The binder covered a patch formed by two helices and a short loop on a thioredoxin-like fold domain-containing protein from an unclassified Candidatus Bathyarchaeota archaeon. Nonpolar side chains lay there among several acidic ones.

Target sequence: MIKIEYFHNPVCPYCPAAKRLLTKVIEGLNDIKLIDVNTYTEEGITRGTSLNLMAVPAIAINGVVKLTGWPFEAEDLLAYIDEAREK

Starting nanobody sequence: QVQLQESGGGLVQAGGSLRLSCAASGTISSFNSMGWYRQAPGKERELVASILGNGIAVYADSVKGRFTISRDNAKNTVYLQMNSLKPEDTAVYYCAVSRRLFIRKPSDVDYWGQGTQVTVSS

Residues are numbered sequentially along each chain, without an antibody numbering scheme. The nanobody's CDR2 loop reached the target's Lys24 to Glu27 and, with CDR3, lay against the helix running from Glu75 to Glu86. Every structure and effect described here was computed, and none was measured. Each variant was compared with the baseline, the best design up to that point.

## Threonine at position 100

Threonine in place of Arg100, in CDR3, reduced predicted binding. The arginine had formed salt bridges with the target's Asp82 and Glu86, which a short, neutral side chain cannot do. The variant could not be placed reliably on the target, so its contacts were unknown.

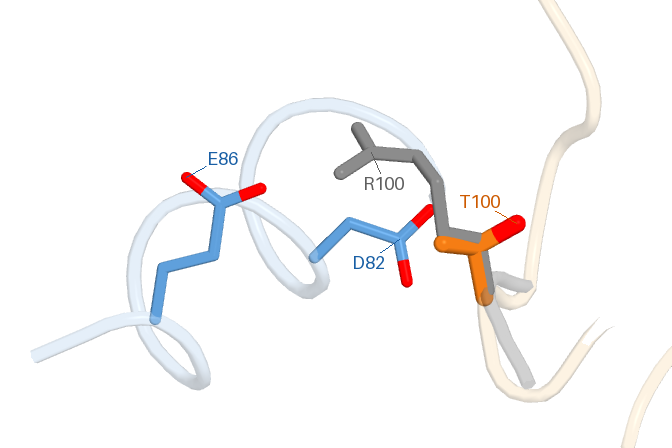
Threonine (orange) in place of Arg100 (gray) near the target's Asp82 and Glu86 (blue). The close-ups each come from a single predicted structure, whose polar contacts are dashed; the discussion ignores those that don't recur across predictions.

## Lysine at position 100

With lysine in place of Arg100, predicted binding was essentially unchanged. Lysine still rested against the target's Asp82 and paired with Glu86, although the salt bridge to Asp82 disappeared. A long, positive side chain seemed sufficient here. The baseline kept arginine.

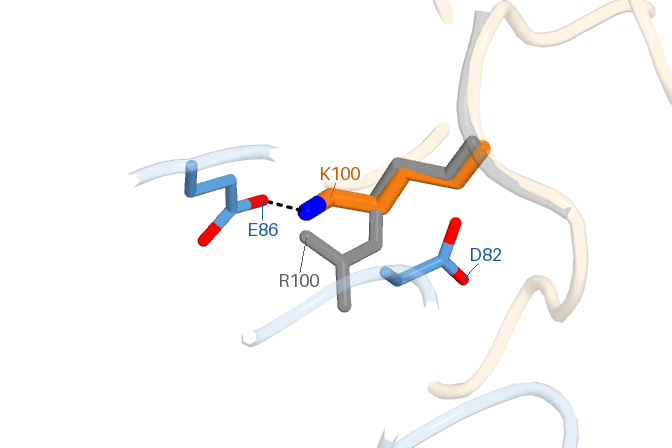
Lysine in place of Arg100, with the target's Asp82 and Glu86.

## Arginine at position 102

Arginine in place of Phe102, in CDR3, greatly improved predicted binding. It preserved phenylalanine's packing against the target's Glu75 and Leu78 and the backbone hydrogen bond to Asp82, while adding contact with Ala79 and a salt bridge to Glu75. The binder's Arg104 also paired with Glu75, though its Leu101 left the target's Arg85. Arginine probably suited the site because its hydrocarbon stem can pack while its tip meets an acid. This became the baseline.

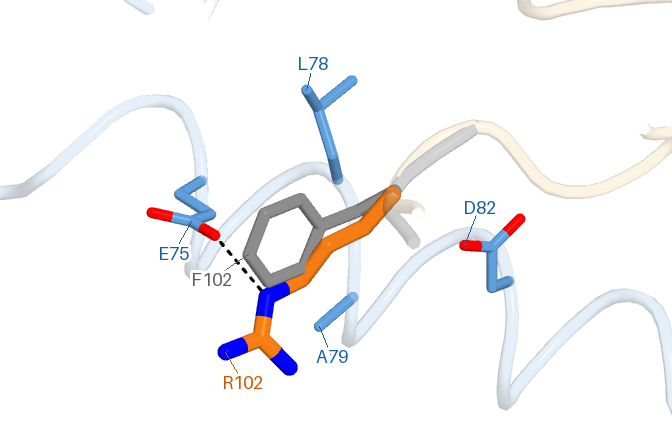
Arginine in place of Phe102, with the target's Glu75, Leu78, Ala79 and Asp82.

## Threonine at position 52

A variant with threonine in place of Leu52, in CDR2, scored above the baseline and was carried forward. Either residue touched the target's Leu78. The binder's Ile56 now reached Leu78 too, while its Leu101 stopped packing against Asp82. The smaller side chain may have let CDR2 settle closer.

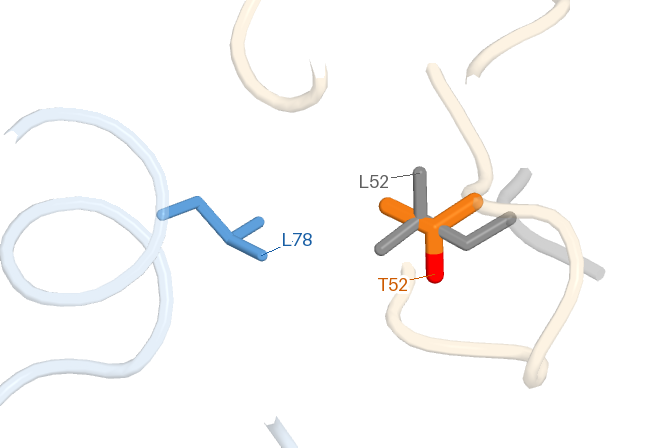
Threonine in place of Leu52, with the target's Leu78.

## Isoleucine at position 54

Predicted binding fell sharply with isoleucine in place of Asn54, in CDR2. Asparagine had hydrogen-bonded to the target's backbone at Lys24, Val25 and Glu27, near a helix end where backbone groups often lack partners. Isoleucine's side chain cannot make such bonds, and no dependable binding arrangement emerged.

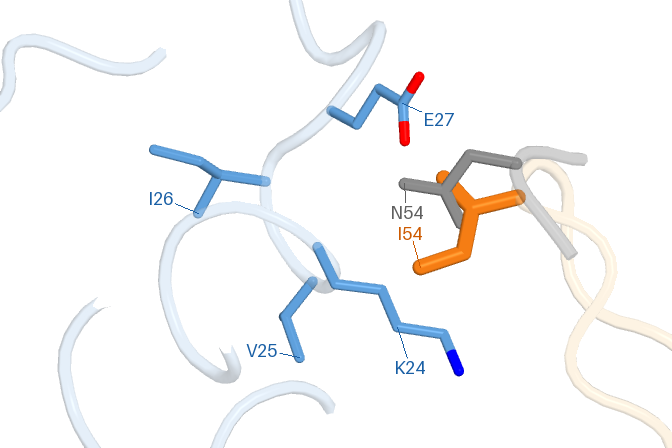
Isoleucine in place of Asn54, with the target's Lys24 to Glu27.

## Tyrosine at position 102

Tyrosine in place of Arg102 scored below the baseline. The ring retained the packing and the backbone hydrogen bond, and the binder's Leu101 regained contact with the target's Asp82. However, neither position 102 nor the binder's Arg104 now formed a salt bridge with Glu75, suggesting that charge pairing mattered beyond filling the space.

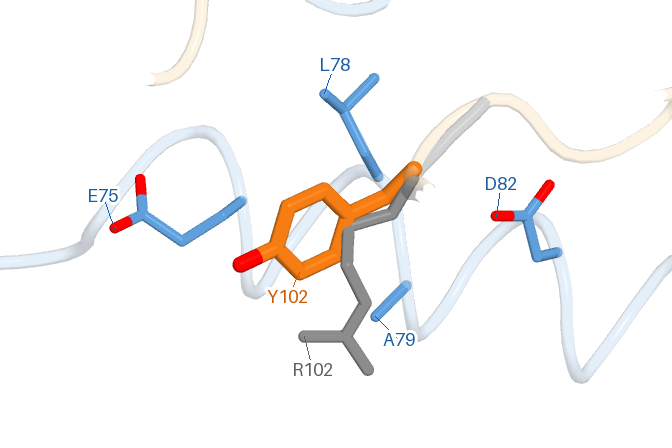
Tyrosine in place of Arg102, with the target's Glu75, Leu78, Ala79 and Asp82.

## Leucine at position 102

Leucine in place of Arg102 reduced predicted binding. It packed against the target's Glu75 and Leu78, but gave up the salt bridge, the Ala79 contact and the backbone bond to Asp82. Elsewhere, the binder's Asn32, Asn54 and Ile56 lost contacts with Arg85, Glu27 and Leu78, respectively. New packing by the binder's Leu101 against Asp82 and Arg85 apparently did not compensate.

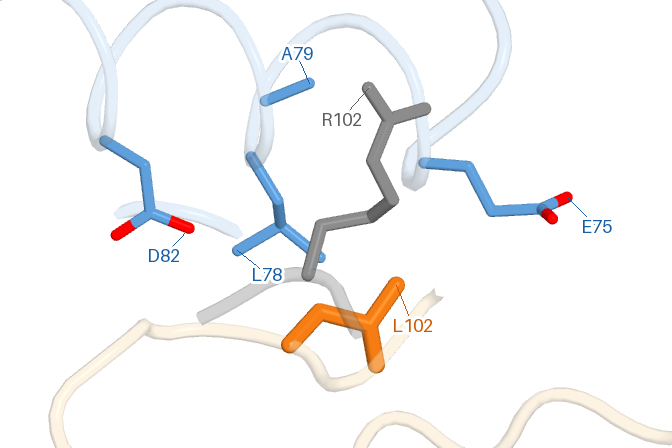
Leucine in place of Arg102, with the target's Glu75, Leu78, Ala79 and Asp82.

## Glutamine at position 54

Putting glutamine in place of Asn54 lowered predicted binding. It touched the target's Glu27 and Leu29, but kept only Val25 among its backbone hydrogen-bond partners. Glutamine carries the same amide on a longer stem, so the extra carbon probably moved that group out of register.

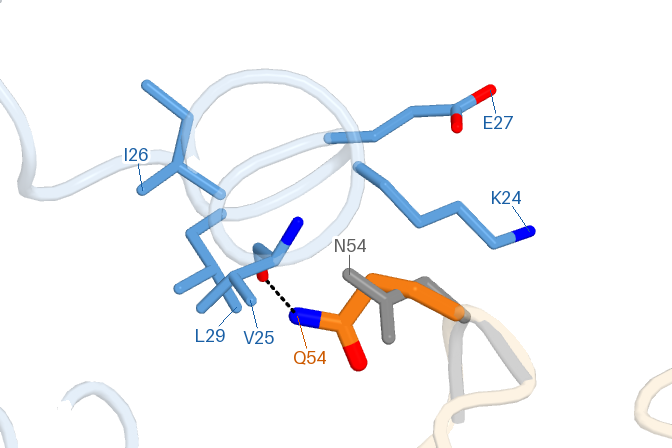
Glutamine in place of Asn54, with the target's Lys24 to Glu27 and Leu29.

## Arginine at position 54

The variant with arginine in place of Asn54 scored far below the baseline. Its position on the target was too uncertain to assign contacts. Arginine can donate hydrogen bonds, but was probably too long to reproduce asparagine's close fit to the target's backbone.

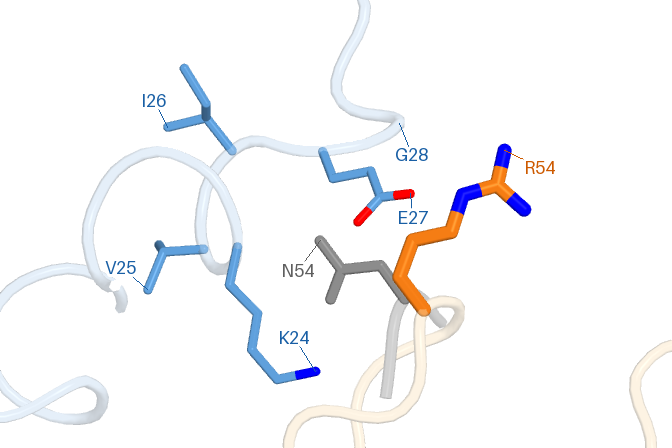
Arginine in place of Asn54, with the target's Lys24 to Gly28.

## Leucine at position 54

Leucine in place of Asn54 greatly reduced predicted binding, and the modelled complex was unreliable. Leucine resembles asparagine in shape but lacks its amide, so size alone seemed unable to stand in for hydrogen bonding to the target's backbone.

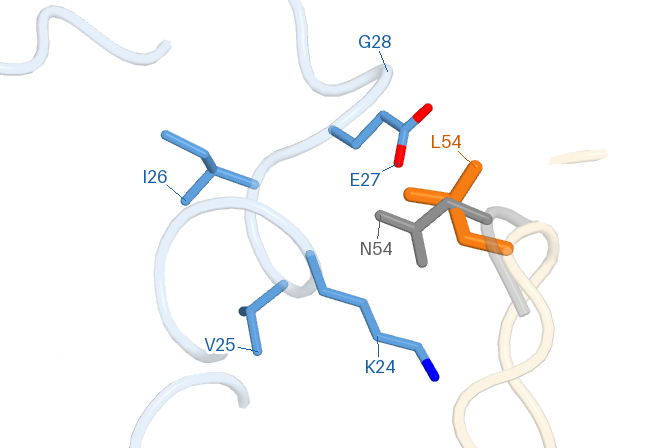
Leucine in place of Asn54, with the target's Lys24 to Gly28.

## Leucine at position 104

With leucine in place of Arg104, in CDR3, the design scored below the baseline. Arginine had formed a salt bridge with the target's Glu75, whereas leucine made no consistent contact. That acid appeared to favor having the binder's Arg104 alongside Arg102.

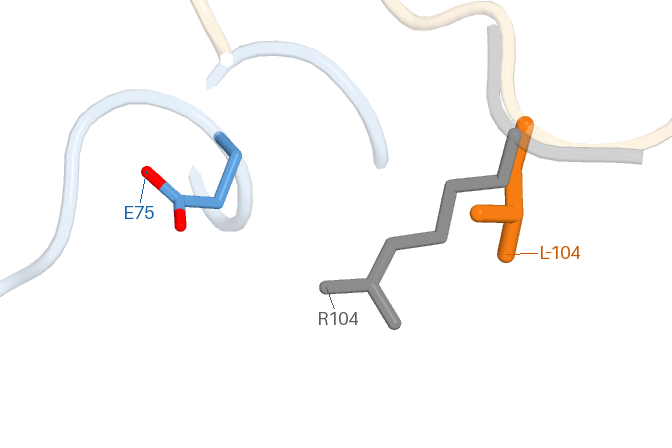
Leucine in place of Arg104, with the target's Glu75.

## Isoleucine at position 58

Isoleucine in place of Val58, in CDR2, improved predicted binding and entered the baseline. Both residues packed against the target's Glu75, so the contacts did not explain the gain. The extra carbon may have covered the glutamate's stem more fully.

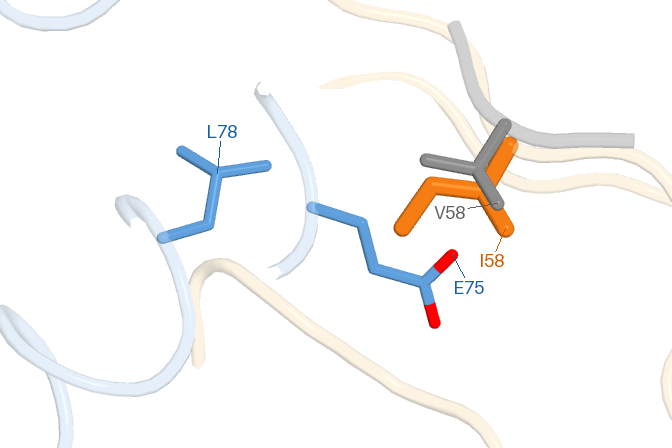
Isoleucine in place of Val58, with the target's Glu75 and Leu78.

## Leucine at position 58

Leucine in place of Ile58 left predicted binding about the same. It also lay against the target's Glu75, suggesting that side-chain size mattered more here than branching. Isoleucine stayed.

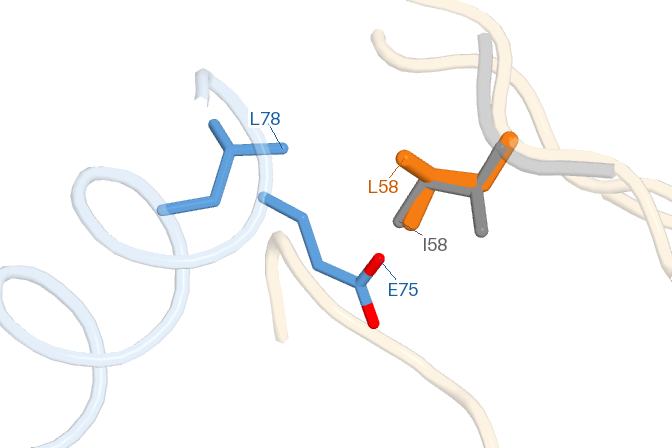
Leucine in place of Ile58, with the target's Glu75 and Leu78.

## Tyrosine at position 102, alongside Ile58

On the baseline carrying Ile58, tyrosine in place of Arg102 greatly reduced predicted binding. As before, its packing and backbone bond persisted, while the salt bridges from positions 102 and 104 to the target's Glu75 vanished. This time the binder also lost Asn32's hydrogen bond to Arg85 and Ile56's contact with Leu78, which may explain the larger drop.

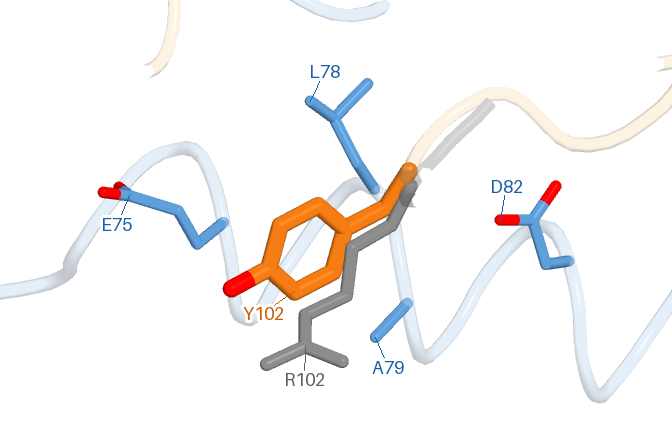
Tyrosine in place of Arg102, with the target's Glu75, Leu78, Ala79 and Asp82.

## Valine at position 101

Valine in place of Leu101, in CDR3, scored far below the baseline. It kept contact with the target's Leu78 and Ile81 and the backbone bond to Asp82, but no longer reached Leu29. The binder's Asn32 also lost its hydrogen bond to Arg85. The shorter side chain probably left this hydrophobic patch underfilled.

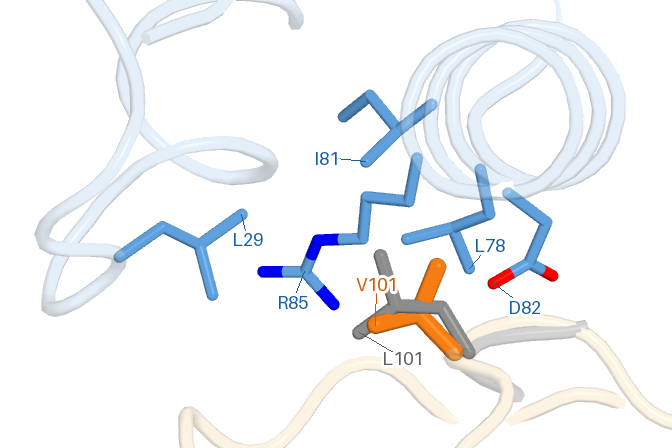
Valine in place of Leu101, with the target's Leu29, Leu78, Ile81, Asp82 and Arg85.

## Phenylalanine at position 54

Predicted binding dropped steeply with phenylalanine in place of Asn54. The ring touched only the target's Gly28, and the hydrogen bonds to Lys24, Val25 and Glu27 were gone. Nonpolar bulk appeared to be a poor exchange for those bonds.

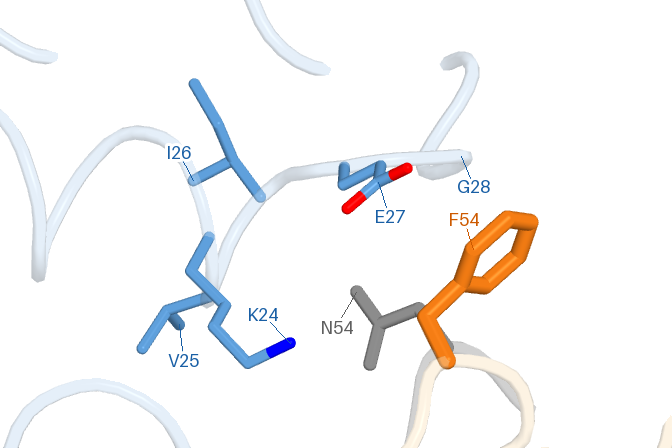
Phenylalanine in place of Asn54, with the target's Lys24 to Gly28.

## The final design and the target's preferences

The best design carried three substitutions: threonine in place of Leu52, isoleucine in place of Val58 and arginine in place of Phe102. Its predicted binding was greatly improved over the start, and its interface was modelled with confidence.

Final nanobody sequence: QVQLQESGGGLVQAGGSLRLSCAASGTISSFNSMGWYRQAPGKERELVASITGNGIAIYADSVKGRFTISRDNAKNTVYLQMNSLKPEDTAVYYCAVSRRLRIRKPSDVDYWGQGTQVTVSS

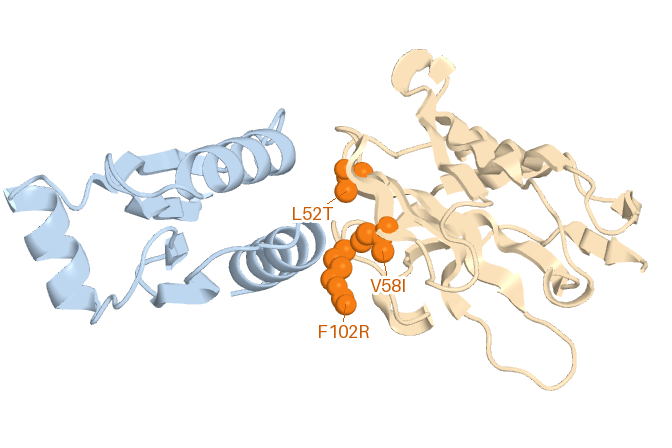
The final complex, with the target pale blue, the binder pale orange and the substituted side chains as orange spheres.

The predictions favored long, positive side chains facing the target's acidic helix: arginine at binder positions 102 and 104 for Glu75, and arginine or lysine at 100 near Asp82 and Glu86. They favored the binder's Leu101 on the hydrophobic patch of Leu29, Leu78 and Ile81, and its Asn54 against the backbone of Lys24, Val25 and Glu27. Elsewhere in CDR2, they preferred the smaller threonine at 52 and isoleucine or leucine at 58. By these predictions, the changes to avoid were removing the positive charge at 100, 102 or 104, shortening Leu101, and replacing Asn54 with anything longer or nonpolar.